Biochemist: Which residue stands out at this site?

Structural biologist: An arginine on one of the target's strands. The starting nanobody meets it with a backbone hydrogen bond, side-chain packing and a salt bridge. The target is a bacterial DUF2325 domain-containing protein, and all structures and binding effects here are computed, with none measured.

Biochemist: Here is the target sequence: MSVAILGGMDRLKSYYVKQGRDLGFSNVKVFSRKFPDMVKRLKSYGGIVICTKNVAHTMVEGTVRMAQVNGIPIARTHSNSVSAMKECMKKMSN

And the starting nanobody, numbered sequentially along its chain: QVQLVESGGGSVQAGGSLRLSCAASGQTSNINRMGWFRQAPGKEREGVAALTVGDGSTYYADSVKGRFTVSLDNAKNTVYLQMNSLKPEDTALYYCAALDYRKTDSGIVLERFYWGQGTQVTVSA

Here is the predicted structure of the unmutated complex.
Amino acid sequence: MSVAILGGMDRLKSYYVKQGRDLGFSNVKVFSRKFPDMVKRLKSYGGIVICTKNVAHTMVEGTVRMAQVNGIPIARTHSNSVSAMKECMKKMSN
Amino acid sequence: QVQLVESGGGSVQAGGSLRLSCAASGQTSNINRMGWFRQAPGKEREGVAALTVGDGSTYYADSVKGRFTVSLDNAKNTVYLQMNSLKPEDTALYYCAALDYRKTDSGIVLERFYWGQGTQVTVSA
Repeated sequence: MSVAILGGMDRLKSYYVKQGRDLGFSNVKVFSRKFPDMVKRLKSYGGIVICTKNVAHTMVEGTVRMAQVNGIPIARTHSNSVSAMKECMKKMSN
Repeated sequence: QVQLVESGGGSVQAGGSLRLSCAASGQTSNINRMGWFRQAPGKEREGVAALTVGDGSTYYADSVKGRFTVSLDNAKNTVYLQMNSLKPEDTALYYCAALDYRKTDSGIVLERFYWGQGTQVTVSA
């Protein structure tokens, strides 16, 4: 199962990835900045973690709507911490 | 994980009735909304009817109001769609959907939609 992380802090990216790999995710990708085809690229992942603290509301709404249609699980948190991202990834796979 | 199994589809003449059923099984304790979507060839999937488990509130698309009724048997984890006064434009693949929604003590929100494989409804003139 692959997971995309939307938001978070750039300097913590490698720690987010390590926690996801340790949990057994085959691929962990951090999207810490907005770019044009983001929602389309997110569609290819088996799960999506959203840090709502630093992601625009319209991007959150578009991602949630896409994930609902495609049956992709979402976990949302207000925190940037590595422990919060770990908890999101762990809870999402259950 | 949640499995949804639809039944009750088929062919019927215009003006007729059908009752669709959707049984949910697996980890259903956090399912807080169940409902029906449909997709006709060449068209986008659209919401038809839905029911919120907690308060029993319902939603209906304008095109089906007064003709379709959604209901839930909580004991059986089964949602129904009673379809009356069927029209040829109701012809579609009908999908059951269920929303799993959880909020943890730490404030993490988890949500996932589950989809059935669909049951065909065909209404002939």

How do they meet?

Structural biologist: The binder's CDR3 loop pairs backbone to backbone with the target's Ile74 and that arginine, Arg76. Its side chains also reach helical residues, including the target's Gln68, Glu87 and Lys91. Each variant is compared with its parent, the best design so far.

Biochemist: Take L110G, in CDR3. The binder's Leu110 rests against the target's Ala75 and Lys91.

Structural biologist: The predicted effect is strongly negative, and no reliable binding arrangement emerges. Glycine removes the nonpolar side chain and loosens the backbone, probably undermining the paired segment.

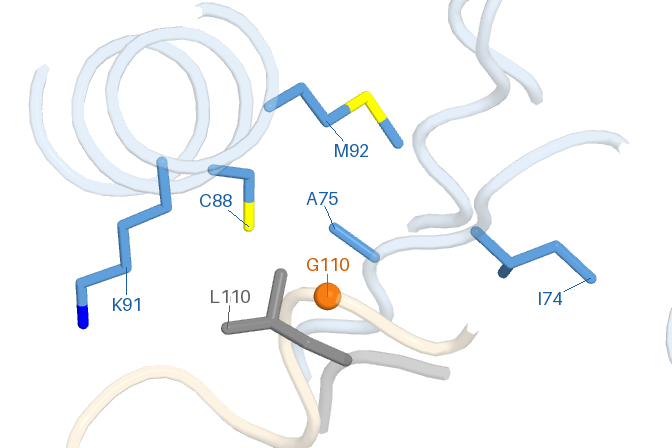
L110G near the target's Ala75 and Lys91, with the old side chain gray, the new one orange and target residues blue. Here and below, any dashes link polar atoms that lie close in one sampled model; the text counts only contacts that most of the models share.

Biochemist: What about G107V? That CDR3 glycine only grazes the target's Arg76.

Structural biologist: It has a large negative predicted effect. Valine brushes the target's Arg76, Thr77 and His78, while binder Ser106 loses its hydrogen bond to Glu87 and binder Val109 its packing against Arg76. The loop may need glycine's small size or flexibility here.

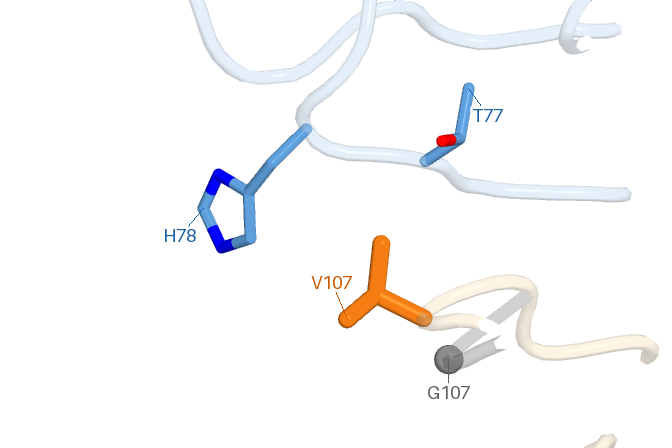
G107V beside the target's Thr77 and His78.

Biochemist: F113I changes the CDR3 phenylalanine lying against the target's Gln68.

Structural biologist: The prediction is sharply negative, with the binder's placement uncertain. A branched isoleucine presumably cannot cover the glutamine as a flat ring does.

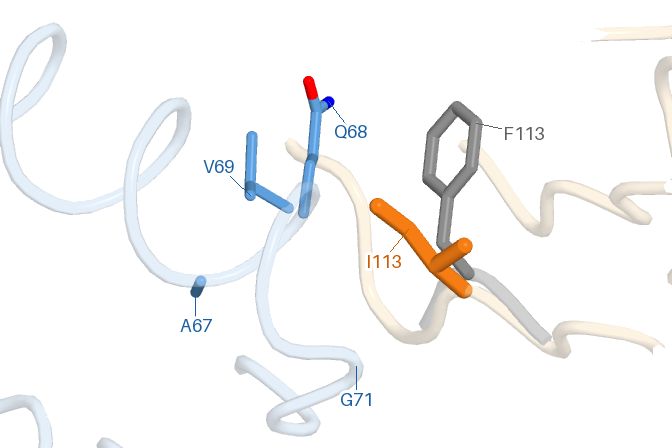
F113I laid onto the parent's pose, near the target's Ala67, Gln68 and Val69.

Biochemist: Suppose G107F comes with R112A. Binder Gly107 skims the target's Arg76, while binder Arg112 contacts Pro73 and hydrogen-bonds to the Gly71 backbone.

Structural biologist: Together their predicted effect is strongly negative, leaving no dependable pose. Crowding at 107 would fit the valine result, but the lost arginine contacts could also matter.

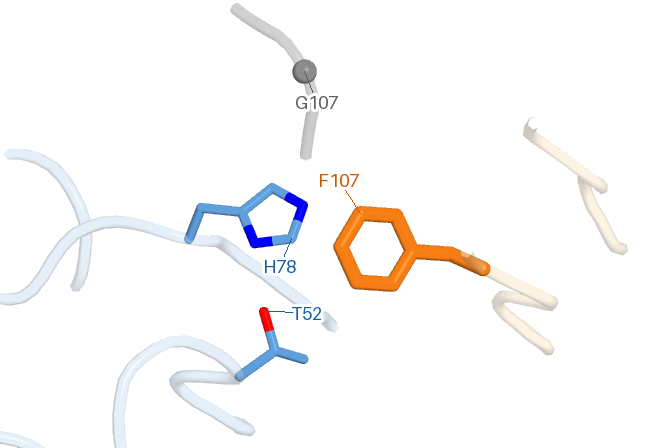
G107F laid onto the parent's pose, with the target's Thr52 and His78.

Biochemist: And I108L? This CDR3 isoleucine nestles against Glu87 and Cys88 on a target helix.

Structural biologist: For so modest a swap, the predicted effect is negative by a wide margin. The binder has no well-defined placement. Leucine is equally hydrophobic, so shape probably matters: isoleucine branches nearer the backbone and favors an extended chain.

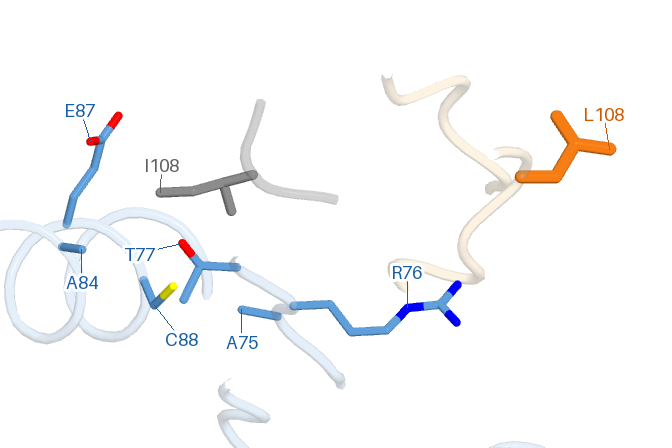
I108L laid onto the parent's pose, near the target's Ala84, Glu87 and Cys88.

Biochemist: How does L110V fare, at the leucine touching the target's Ala75 and Lys91?

Structural biologist: The predicted effect is about neutral, so the parent stays. Valine keeps Ala75 but loses Lys91, whose backbone gains a hydrogen bond from binder Arg102. A smaller nonpolar side chain seems adequate, perhaps helped by that bond.

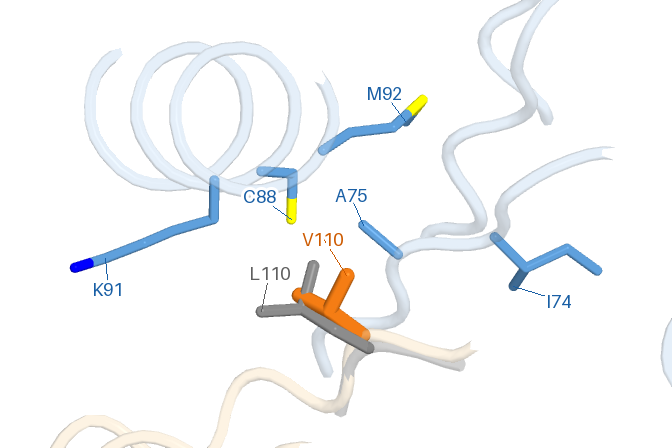
L110V with the target's Ala75, Cys88 and Lys91.

Biochemist: Consider I108Q with E111R. Binder Ile108 touches the target's Glu87 and Cys88. Binder Glu111 hydrogen-bonds to Gln68, pairs with the Ile74 backbone and forms the salt bridge with Arg76.

Structural biologist: The computed effect is heavily negative, and no trustworthy pose results. A positive charge replaces Arg76's acidic partner while a hydrophobic contact turns polar. Either could be responsible.

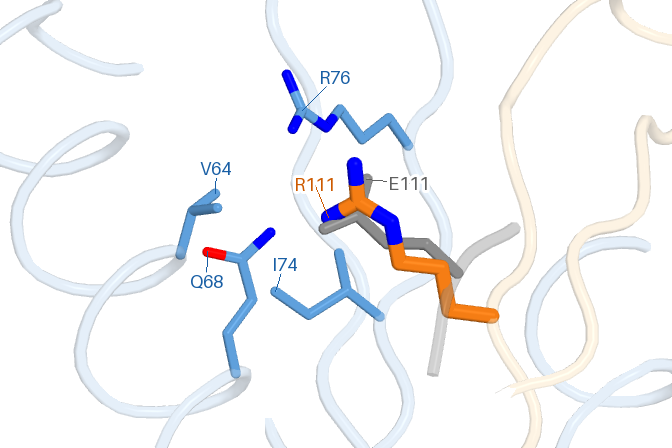
E111R with the target's Gln68, Ile74 and Arg76.

Biochemist: Then R102E with I108R? In the parent's CDR3, Arg102 just reaches the target's Lys91, and Ile108 sits against Glu87 and Cys88.

Structural biologist: This pair has a strongly negative predicted effect, with no settled placement. On paper, the new charges complement Lys91 and Glu87. That may not repay the loss of isoleucine's fit, though the edits cannot be separated.

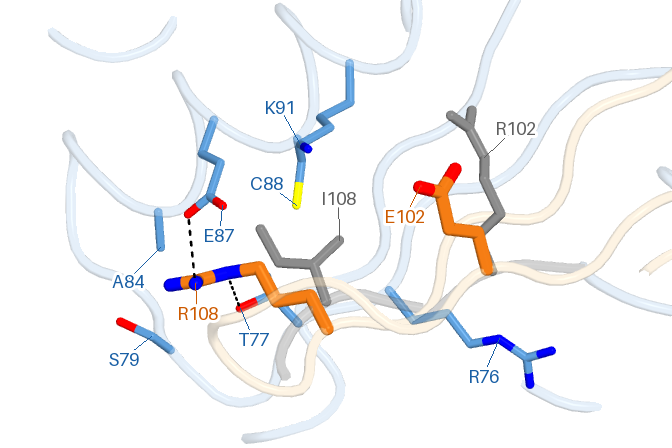
I108R and R102E near the target's Glu87, Cys88 and Lys91.

Biochemist: I108P puts proline in place of that same contact with the target's Glu87 and Cys88.

Structural biologist: The prediction comes out steeply negative, and the pose is unresolved. Proline restricts the backbone just before the paired segment and probably cannot fill isoleucine's space.

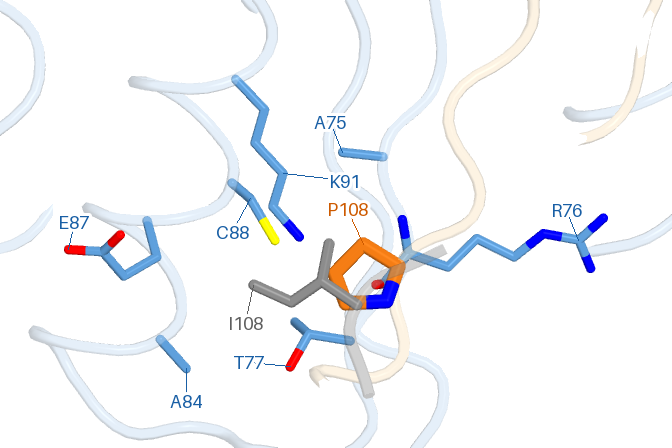
I108P with the target's Ala84, Glu87 and Cys88.

Biochemist: What does L110Q do to the leucine's contacts with the target's Ala75 and Lys91?

Structural biologist: Its predicted effect is negative, though less so than glycine's. Glutamine keeps Lys91 and loses Ala75, the reverse of valine. Taken together, these variants suggest that nonpolar contact with Ala75 matters more.

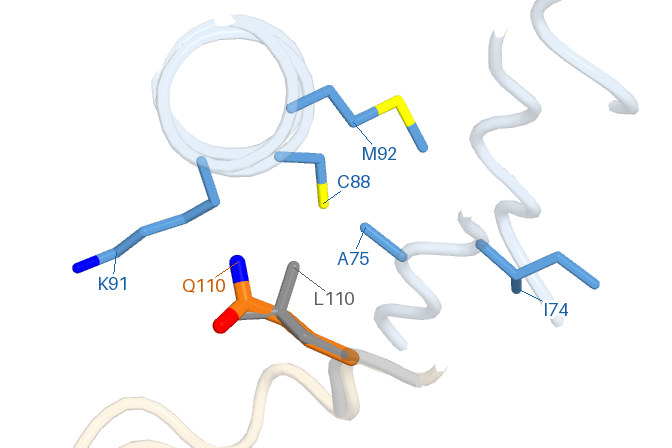
L110Q with the target's Ala75 and Lys91.

Biochemist: Now V109I. The binder's Val109 pairs with the backbone of the target's Arg76 and leans against that residue.

Structural biologist: The predicted effect is positive, and this variant becomes the parent. Both contacts persist, so they do not explain the gain. Isoleucine retains valine's strand-friendly branching, and its extra carbon may cover more of the arginine.

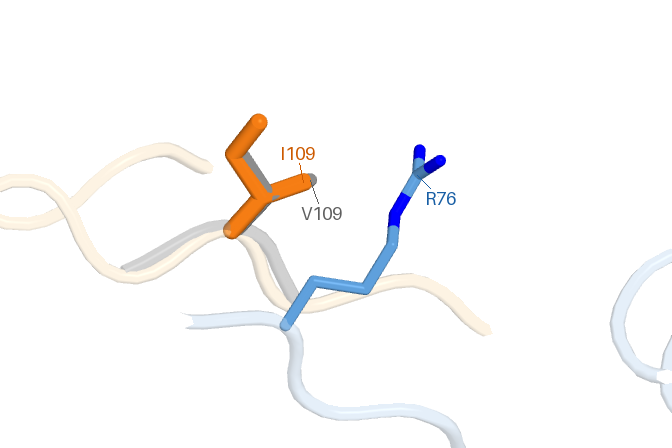
V109I against the target's Arg76.

Biochemist: How about E111D with F113W? Binder Glu111 engages the target's Gln68, Ile74 and Arg76, and binder Phe113 lies on Gln68.

Structural biologist: The pair has a positive predicted effect, so both edits carry forward. The pose shifts. Asp111 keeps the backbone pairing and salt bridge and presses against Ile74, but drops the Gln68 hydrogen bond. Trp113 spreads over Gln68, Gly71, Ile72 and Pro73, and hydrogen-bonds to the Ile72 backbone.

Elsewhere, binder Arg33 meets the target's Gln68, and framework Phe37 meets Val69 and Asn70. Binder Arg112 loses Gly71 and Pro73, and binder Trp115 loses its bond to the Gln68 backbone. The broader ring is a plausible contributor, but neither edit is tested alone.

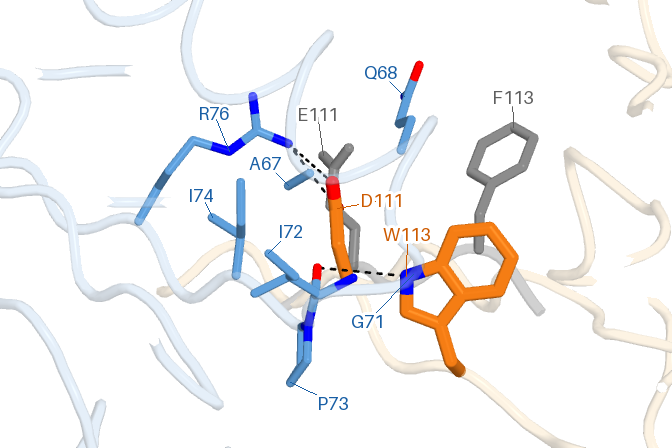
E111D and F113W with the target's Gln68, Gly71, Ile72, Pro73, Ile74 and Arg76.

Biochemist: R33N alters the CDR1 arginine now resting on the target's Gln68.

Structural biologist: Here the computed effect is negative. Asparagine makes only glancing contact with Gln68, probably because it is too short.

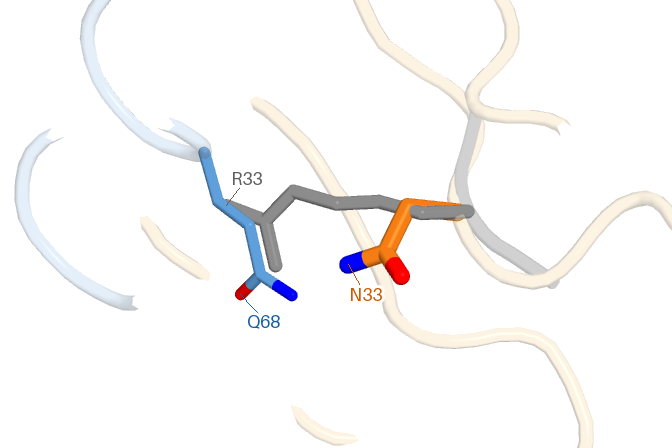
R33N beside the target's Gln68.

Biochemist: And R33Y with L99I? Binder Arg33 and CDR3 Leu99 both touch the target's Gln68.

Structural biologist: Their joint predicted effect is negative. Both replacements still touch Gln68, so the contacts offer no explanation and neither edit can be singled out.

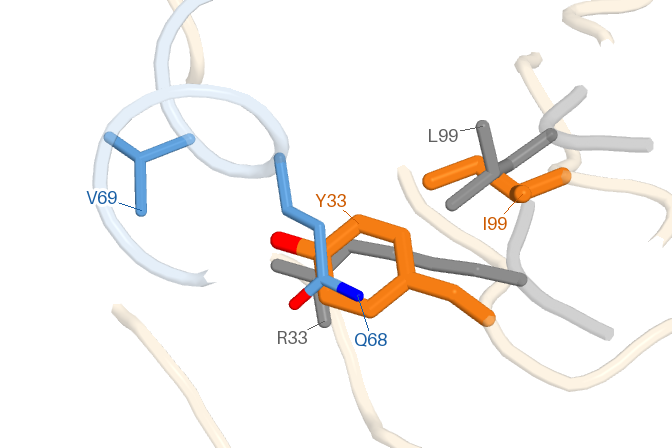
R33Y and L99I with the target's Gln68 and Val69.

Biochemist: What happens with Y101R? That CDR3 tyrosine has only slight contact with the target's Arg76.

Structural biologist: The effect is predicted to be positive, making this the parent. Arg101 sits close to Arg76, where like charges would ordinarily repel, so the contacts leave the gain unexplained.

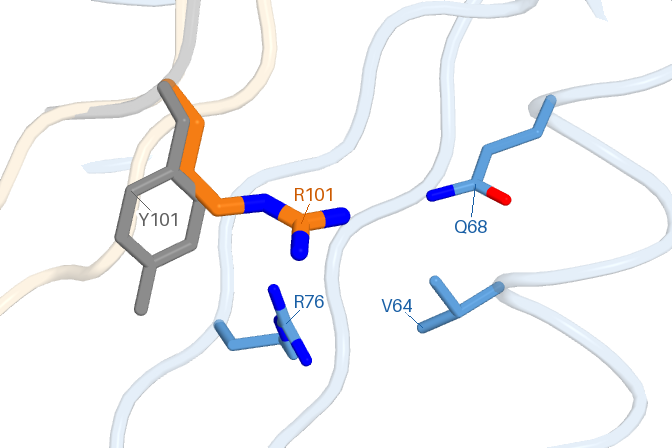
Y101R with the target's Val64, Gln68 and Arg76.

Biochemist: Take I109L with R112Q. Binder Ile109 has backbone pairing and packing with the target's Arg76, and binder Arg112 now touches Asn94.

Structural biologist: The predicted effect is strongly negative, so the parent stands. Leu109 keeps both Arg76 contacts, and Gln112 touches Pro73 and bonds to the Gly71 backbone. However, binder Arg33 loses Gln68, and binder Phe37 loses Asn70 and Gly71. Either edit might tilt the nanobody away from these supporting contacts.

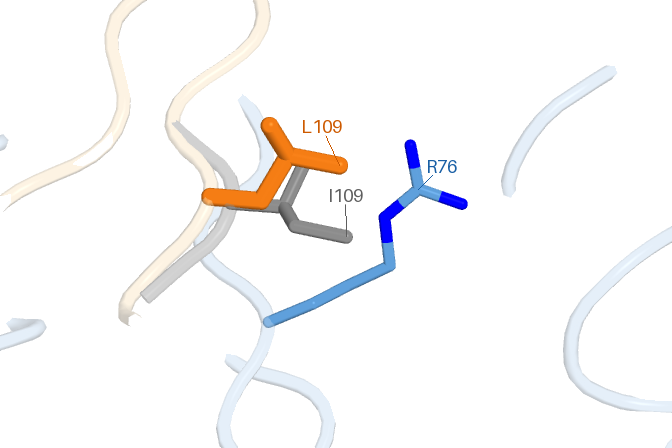
I109L against the target's Arg76.

Biochemist: Which design comes out best overall?

Structural biologist: The one carrying Y101R, V109I, E111D and F113W. Its predicted effect relative to the start is strongly positive, and its modelled interface is confident. Its sequence is: QVQLVESGGGSVQAGGSLRLSCAASGQTSNINRMGWFRQAPGKEREGVAALTVGDGSTYYADSVKGRFTVSLDNAKNTVYLQMNSLKPEDTALYYCAALDRRKTDSGIILDRWYWGQGTQVTVSA

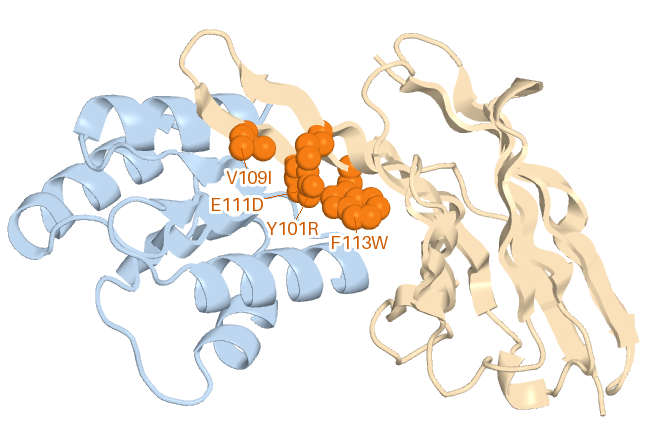
The final complex, with the target pale blue, the binder pale orange and side chains that differ from the start as orange spheres.

Biochemist: So what does this target want from a binder?

Structural biologist: The predictions favor a CDR3 that pairs with the target's strand through binder positions 109 and 111, with isoleucine at 109 and an acid at 111 facing Arg76. They favor glycine at 107, isoleucine at 108 against Glu87 and Cys88, and leucine or valine at 110 against Ala75.

Position 113 seems to need a broad aromatic over the target's Gln68 and the adjoining loop, with tryptophan favored alongside Asp111. Binder Arg33 and Phe37 support that side, and arginine is preferred to tyrosine at 101 for unclear reasons.

The predictions argue against bulk at 107, replacing Ile108, glycine or glutamine at 110, isoleucine at 113 and a short side chain at 33. Reversing the charge at 111 and replacing Arg112 also look risky, though that evidence comes only from paired edits.